# Side-chain replacements in a nanobody against a Thorarchaeota Roadblock/LAMTOR2 protein

Target, a Roadblock/LAMTOR2 domain-containing protein from Candidatus Thorarchaeota (possibly one domain of it): MDATIDNEWRMLYANNPKIQAFAVLKDGEVIWVTENFHGLVDSASDLAEATTSMREKIEINSVAYKRVASSPETLIATADNNQGHLLMALVEGSIWVVAWATHDSIPELTVLDLSKTAVQLIHRL

Starting nanobody (VHH): QVQLQESGGGLVQAGGSLRLSCAASGSLSRIFFMGWYRQAPGKQREFVAISMGSGTFYAGSVKGRFTISRDNAKNTVYLQMNSLEPEDTAVYYCNVFTTKGDYWGQGTQVTVSA

Computed backbone of the complex, before any changes:
């Protein structure tokens, strides 16, 4: 499981290096996270709730991200002051991948890359 | 393997409309995303639009003018292109994403004259 996630993360980063942090949530809990994204652990339940709510703001590590777009399978939120983008994509059921990307990334293309990674993890977690 | 058949390209005057179609057939794995990319002469292939389950995404340059739609029963994706401009001139490629990866069509030429 961890090696599978690690391999998919490495492929995602190789394809889009503006994505600089990555995590996997299951049932509102972090089950895998990059070293630079441990601050997500304290916000994991809030992130899981954001996938089913229409909350406009999501806070991680005292950074507020404004919801820009969402669907049943994706979430895009952007922080002010060039503090980047928070992106989520559904794997299946209660399992989501979460990423952070630099402010100069294009969020729609970034969430597409993340969504492809999510599809590759279906039935593998 | 998956085979993709695009249709609907052609020559149109600026301000006009075209509708592209792409049908997927063959040994189909589960299809997750269907979409459109384009490549103008001397340029890199660029994203146009994609349908991902219930969500859709568009390149900024086409948002509001182009509409992607999908018929899952026919494994077919459409691109309605309105208010066409000369900079939309390109070969348009159908793209399908499955658990086996990306598949690409042969492309259909769209030419928008001034």
């Amino acid at each position: 499981m961890d090696a599978t996630i690690d391999n998919e993360w490495r492929m995602l980063y190789a394809n889009n290096p503006k994505i600089q942090a990555f995590a996997v949530l299951k049932d509102g809990e972090v089950i895998w996270v990059t070293e630079n994204f441990h601050g997500l652990v304290d916000s994991a339940s809030d992130l899981a709730e954001a996938t089913t709510s229409m909350r406009e703001k999501i806070e991680i590590n005292s950074v507020a991200y404004k919801r820009v777009a969402s669907s049943p399978e994706t979430l895009i939120a952007t922080a002010d002051n060039n503090q980047g983008h928070l992106l989520m994509a559904l794997v299946e059921g209660s399992i989501w991948v979460v990423a952070w990307a630099t402010h100069d990334s294009i969020p729609e293309l970034t969430v597409l890359d993340l969504s492809k990674t999510a599809v590759q993890l279906i039935h593998r977690l | 393997q998956v085979q993709l058949q695009e249709s609907g390209g052609g020559l149109v005057q600026a301000g006009g409309s075209l509708r592209l179609s792409c049908a997927a057939s063959g040994s189909l794995s589960r299809i997750f995303f269907m979409g459109w990319y384009r490549q103008a002469p001397g340029k890199q292939r660029e994203f146009v639009a994609i349908s991902m389950g219930s969500g859709t995404f568009y390149a900024g340059s086409v948002k509001g003018r182009f509409t992607i739609s999908r018929d899952n029963a026919k494994n077919t994706v459409y691109l309605q292109m309105n208010s066409l401009e000369p900079e939309d001139t390109a070969v348009y490629y159908c793209n399908v994403f499955t658990t086996k990866g990306d598949y690409w069509g042969q492309g259909t030429q769209v030419t928008v004259s001034a």

The site on the target combined a helical surface, including Glu108, Leu109, Val111, Leu112, Ser115, Lys116 and Val119, with strand residues such as Thr74 and Ile76 and the loop residue Glu73. The nanobody met it with all three CDRs and the framework residue Phe47. Numbering is sequential along each chain, not by an antibody scheme.

All structures were predicted, and every change in binding was a computational model's assessment of them, not a measurement. Each variant was made from, and compared with, the working design, meaning the best one up to that point.

## F97N

Phe97 in the binder's CDR3, which packed against target Lys116 and Val119, was replaced by asparagine. The variant was far less likely to bind, by the model, and had no reliable pose. A short polar amide probably could not cover the valine and the lysine's hydrocarbon stem as the ring had.

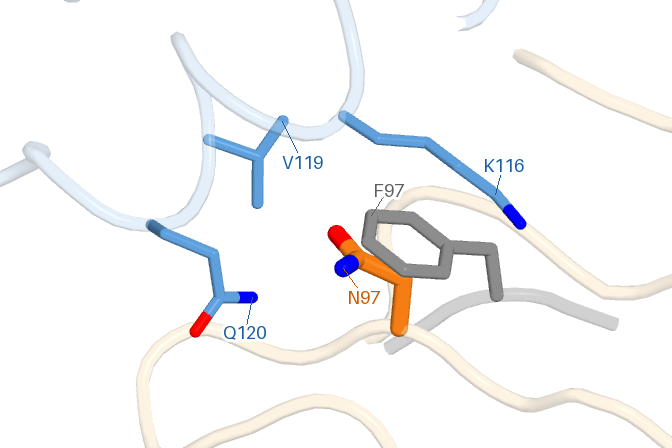
F97N with target Lys116, Val119 and Gln120; the old side chain is gray, the new one orange and the target's residues blue. Here and below, any dashes link polar atoms that lie close in one sampled model; the text follows the consensus of the predictions, so the two can differ.

## S54G and F97H

S54G removed the CDR2 hydroxyl at a position that hydrogen-bonded to target Glu73, while F97H put a smaller, more polar ring at the contact with Lys116 and Val119. Predicted affinity was much lower, and the complex could not be modelled with confidence. Either a lost hydrogen bond or poorer packing could have been responsible.

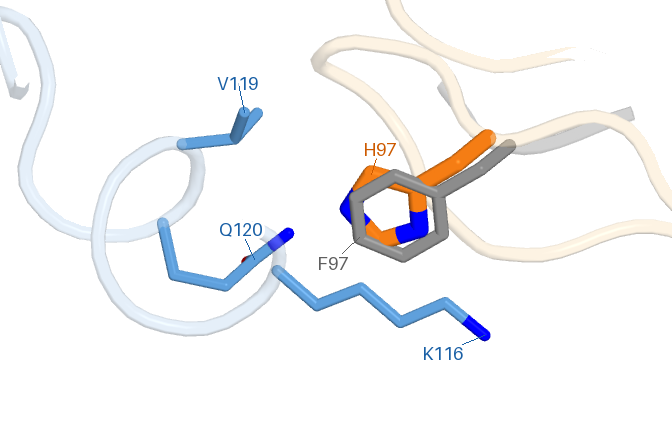
F97H with target Lys116, Val119 and Gln120.

## G55D and F57Y

In CDR2, Gly55 only grazed target Ser71 and Glu73, whereas Phe57 lay against Ile76, Glu108 and Val111. With aspartate and tyrosine in their places, predicted affinity was essentially unchanged, and the starting design was retained. Tyr57 kept the packing and hydrogen-bonded to target Thr74. Asp55 hydrogen-bonded to Ser71 and Thr74 but sat near the like charge of Glu73, and repulsion may have offset the new bonds.

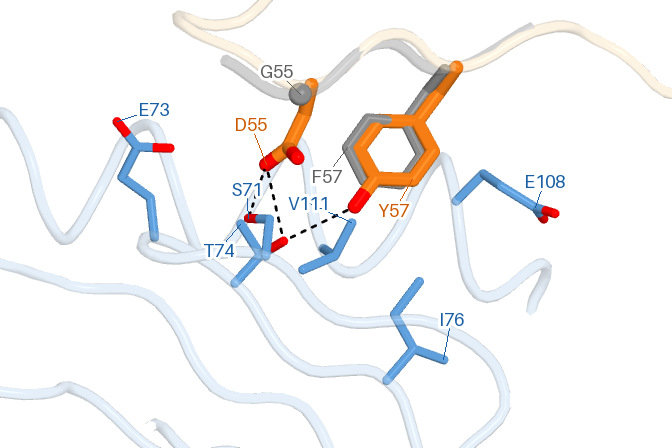
F57Y and G55D with target Ser71, Glu73, Thr74, Ile76, Glu108 and Val111.

## F33Y and D102N

Phe33 in CDR1 rested on target Leu112, Ser115, Lys116 and Val119, and Asp102 in CDR3 formed a salt bridge with Lys116. Replacing them with tyrosine and asparagine was predicted to weaken binding greatly. No dependable pose emerged. The added hydroxyl may have fitted poorly against the helix, but the charge pair was removed at the same time.

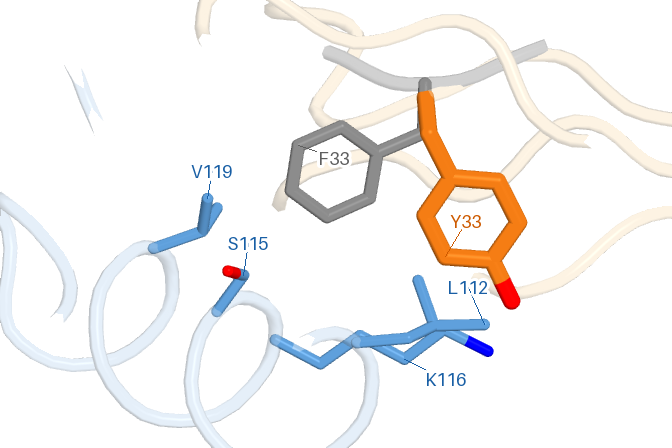
F33Y laid onto the earlier design's pose, with target Leu112, Ser115, Lys116 and Val119.

## I50L and F57V

Leucine replaced CDR2's Ile50, which touched target Leu112, and valine replaced Phe57, the ring against Ile76, Glu108 and Val111. By the model, binding became far less likely, with no trustworthy placement of the nanobody. Both replacements were nonpolar, which suggested that size or shape mattered as well as hydrophobicity.

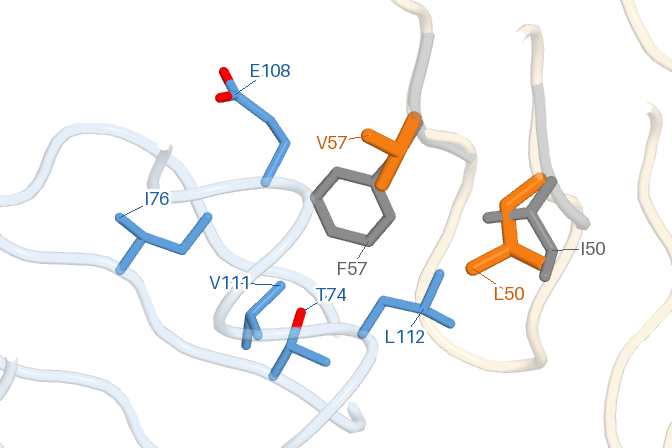
F57V and I50L laid onto the earlier design's pose, with target Thr74, Ile76, Glu108, Val111 and Leu112.

## G55F

Binder Gly55, in marginal contact with target Ser71 and Glu73, became phenylalanine. Predicted affinity stayed about level, and the replacement was not adopted. The new ring packed on target Glu108 and Val111, while binder Phe57 gave up Val111 and picked up Leu109. The two rings appeared to redistribute contacts with little net benefit.

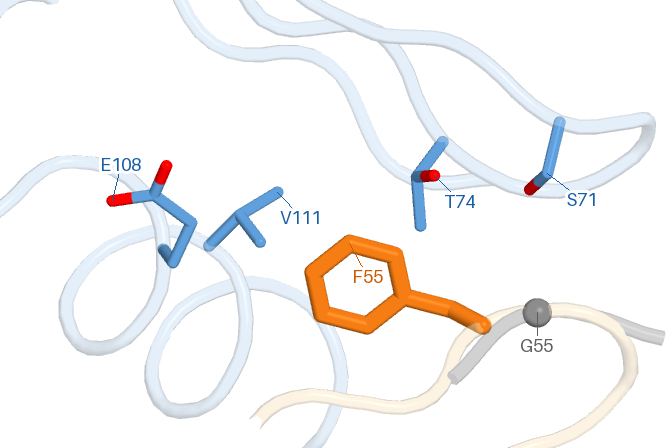
G55F with target Ser71, Thr74, Glu108 and Val111.

## F33L and G53I

F33L exchanged the ring on target Leu112, Ser115, Lys116 and Val119 for a branched chain. G53I added bulk at a CDR2 position that had only brushed Glu73. Together they were predicted to weaken binding sharply, and the pose was left uncertain. Leucine may have covered too little of the helix, or isoleucine may have strained the loop.

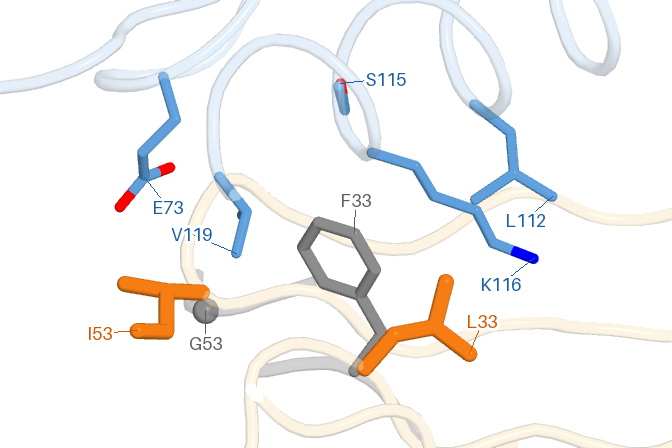
F33L and G53I laid onto the earlier design's pose, with target Glu73, Leu112, Ser115, Lys116 and Val119.

## F97W

Binder Phe97, lying on target Lys116 and Val119, was replaced by tryptophan. This variant was more likely to bind, by the model, and became the working design. Trp97 touched the same two residues, and its broader ring plausibly covered them better. The gain came even though binder Phe32 lost contact with target Ile122 and binder Asp102 lost its salt bridge to Lys116.

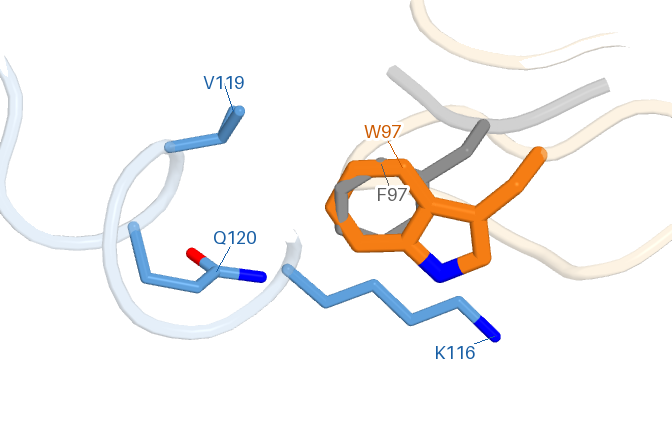
F97W with target Lys116, Val119 and Gln120.

## F57Y and W97I

In the new working design, binder Phe57 packed on target Ala69, Ile76, Glu108 and Val111, and Trp97 on Lys116 and Val119. With tyrosine and isoleucine at these positions, predicted affinity was lower. The nanobody took a different pose, in which Tyr57 met Glu108 and Leu109 and Ile97 reached only Lys116. Losing the large ring over Val119 may have allowed the shift.

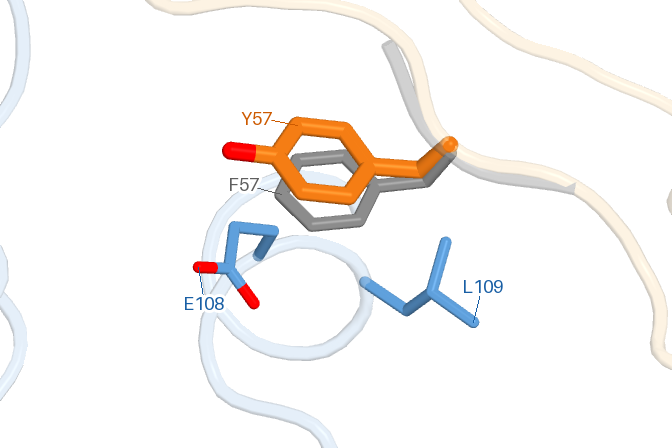
F57Y with target Glu108 and Leu109, the old binder laid onto the new pose.

## F33Q and F57A

Glutamine replaced binder Phe33, on the target helix from Leu112 to Val119, and alanine replaced Phe57, against Ala69, Ile76, Glu108 and Val111. The model rated the variant far less likely to bind and found no convincing pose. Removing both rings presumably stripped away much of the nonpolar contact.

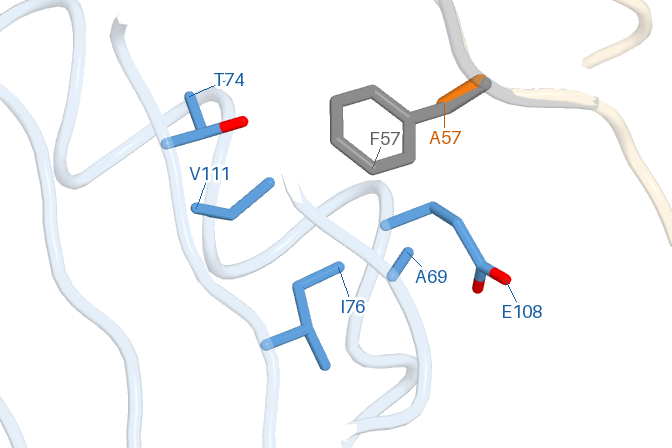
F57A laid onto the earlier design's pose, with target Ala69, Thr74, Ile76, Glu108 and Val111.

## F33Y and F57S

The same two binder positions received hydroxyl-bearing residues: tyrosine at the contact with target Leu112, Ser115, Lys116 and Val119, and serine at the patch around Ile76 and Val111. Predicted affinity fell steeply, and no pose could be trusted. Serine was probably too small for its patch. F33Y had now appeared in two poorly rated variants, though never alone.

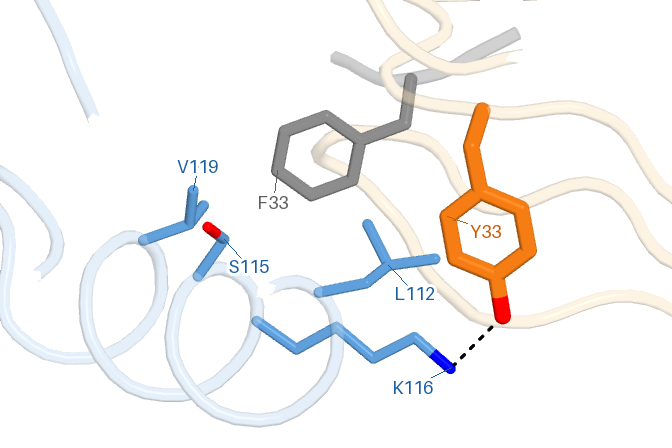
F33Y with target Leu112, Ser115, Lys116 and Val119.

## F57Y

Tyrosine alone replaced binder Phe57, which contacted target Ala69, Ile76, Glu108 and Val111. The replacement was predicted to strengthen binding and joined F97W in the working design. Tyr57 left Ala69 but kept the other contacts, and it both packed on and hydrogen-bonded to Thr74. The hydroxyl apparently added a polar anchor while preserving the ring's fit. This result also pointed to W97I as the source of the loss when the two were paired.

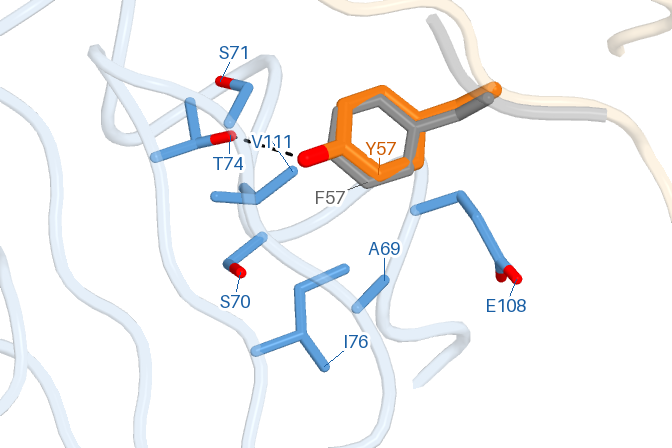
F57Y with target Ala69, Ser70, Ser71, Thr74, Ile76, Glu108 and Val111.

## M52F

Met52 in CDR2, which packed on target Leu112, became phenylalanine. Predicted affinity was far lower. The ring lay against Glu73, Thr74, Ser115 and Val119 instead, while binder Phe33 lost target Val119 and binder Thr99 lost target Gln120. Although it touched more residues, the rigid ring seemed to disturb neighbouring contacts that flexible methionine had accommodated.

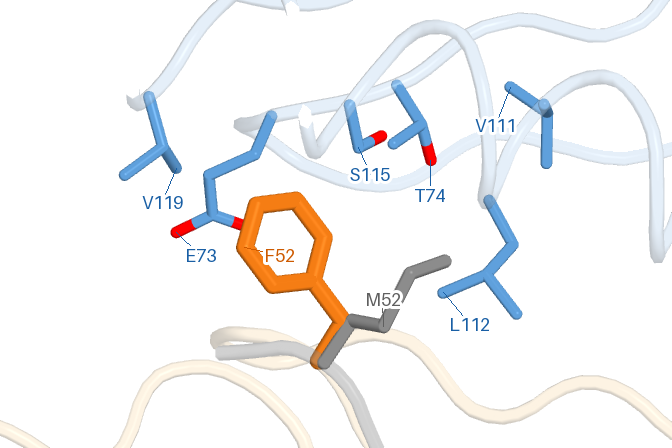
M52F with target Glu73, Thr74, Val111, Leu112, Ser115 and Val119.

## I50P

Proline replaced binder Ile50, another contact with target Leu112. This was predicted to weaken binding severely, and the model could not place the nanobody reliably. Proline lacks a backbone NH and restricts the chain, so it may have distorted the strand leading into the CDR2 loop as well as shortening the side chain.

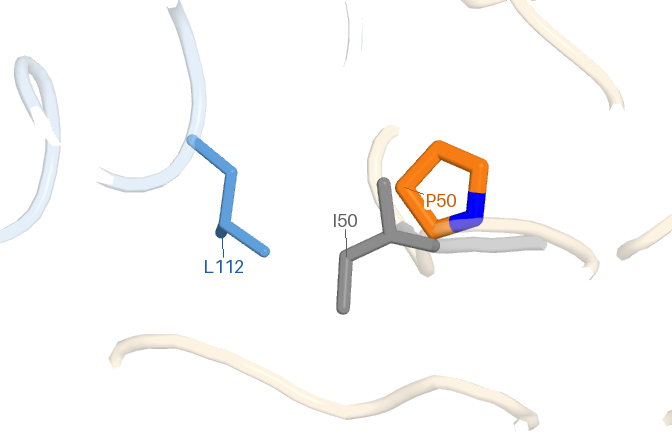
I50P laid onto the earlier design's pose, with target Leu112.

## S54D and G55N

Binder Ser54, hydrogen-bonded to target Glu73, became aspartate, and Gly55, at the fringe of Ser71 and Glu73, became asparagine. By the model, the variant was much less likely to bind, and its pose was unresolved. Exchanging a hydrogen-bond donor for a negative charge beside Glu73 was a plausible cause, although G55N could have contributed.

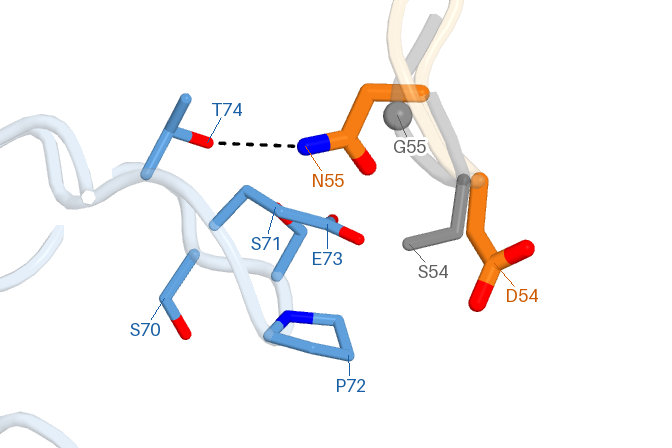
S54D and G55N with target Ser70, Ser71, Pro72, Glu73 and Thr74.

## F33A and M52D

F33A removed the binder's ring from target Leu112, Ser115, Lys116 and Val119, and M52D put a carboxylate where methionine had touched Leu112. A large drop in predicted affinity followed, with no credible pose. Both replacements withdrew nonpolar cover from Leu112, and burying a charge there would probably have been costly.

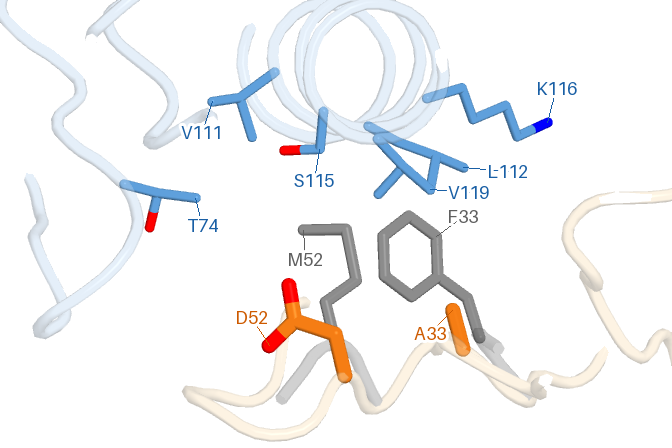
F33A and M52D laid onto the earlier design's pose, with target Thr74, Val111, Leu112, Ser115, Lys116 and Val119.

## G55A and T99R

Alanine replaced binder Gly55, which skimmed target Ser71 and Glu73, and arginine replaced CDR3's Thr99, which packed on Gln120. Predicted affinity was higher, and both were carried into the working design.

Ala55 made only faint contact with Ser71, Glu73 and Thr74. Arg99 packed on Val119, hydrogen-bonded to its backbone and formed a backbone hydrogen bond with Gln120. Elsewhere, binder Phe47 gained target Ile106, binder Met52 gained target Val111, and the salt bridge from Asp102 to Lys116 returned. Arginine's long stem and hydrogen-bond donors appeared to suit this end of the helix, but neither replacement was tested alone.

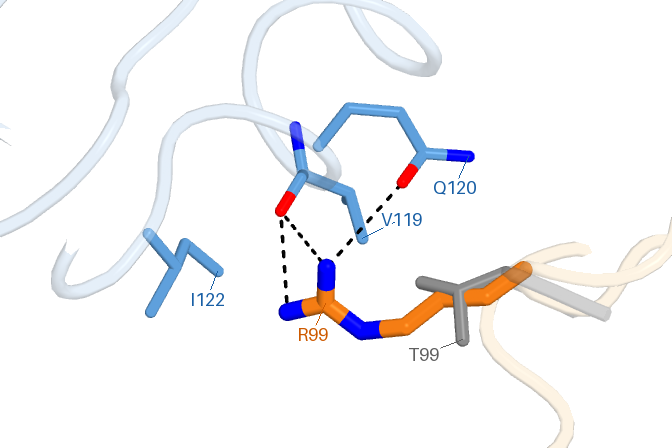
T99R with target Val119, Gln120 and Ile122.

## I50M

Binder Ile50, against target Leu112, was replaced by methionine. The change was predicted to weaken binding and was not kept. Met50 still touched Leu112, and binder Tyr57 and Arg99 added packing on target Thr74 and Gln120, respectively, but binder Phe47 lost target Ile106 and Glu108. Branched isoleucine may have supported the neighbouring framework contact better.

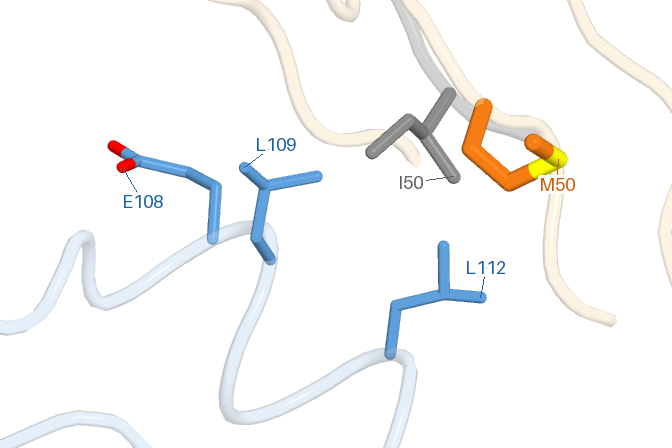
I50M with target Glu108, Leu109 and Leu112.

## The resulting design and what the target favored

The best design carried G55A, F57Y, F97W and T99R. It was far more likely to bind than the starting nanobody, by the model, and its interface was predicted with confidence.

Final sequence: QVQLQESGGGLVQAGGSLRLSCAASGSLSRIFFMGWYRQAPGKQREFVAISMGSATYYAGSVKGRFTISRDNAKNTVYLQMNSLEPEDTAVYYCNVWTRKGDYWGQGTQVTVSA

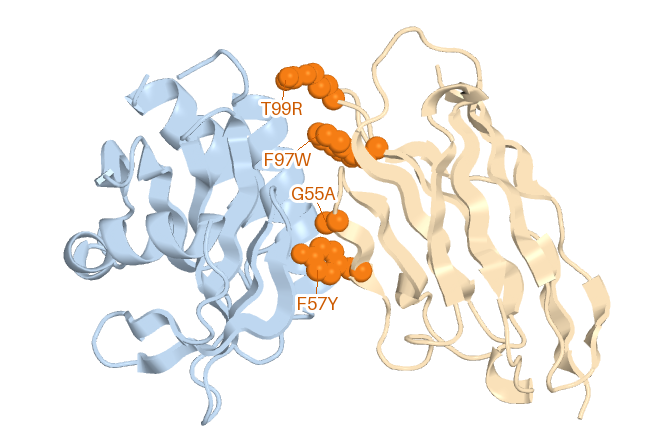
The whole final complex, with the target pale blue, the binder pale orange and side chains that differ from the start as orange spheres.

The predictions favored aromatic cover of the target's helical surface. Binder position 97 did best with tryptophan over Lys116 and Val119, and position 57 with tyrosine, which packed on Ile76, Glu108 and Val111 while hydrogen-bonding to Thr74. Phe33 spanned Leu112 to Val119, and every variant that changed it fared much worse, though each carried a second replacement. Around target Leu112, the model preferred branched Ile50 and flexible Met52, flanked by Phe47 on Ile106, Glu108 and Leu109.

The favored polar contacts ran from binder Ser54 to Glu73, from Asp102 to Lys116 and from Arg99 to the Val119 and Gln120 end of the site, although a gain was possible without the salt bridge. Position 55 was comparatively tolerant. The predictions argued against small or polar non-aromatic residues at 33, 57 and 97, proline or methionine at 50 and phenylalanine at 52. Less certainly, they disfavored negative charge beside target Glu73 or Leu112. Added contacts did not help when established ones were lost in exchange for them at positions 50, 52 and 55.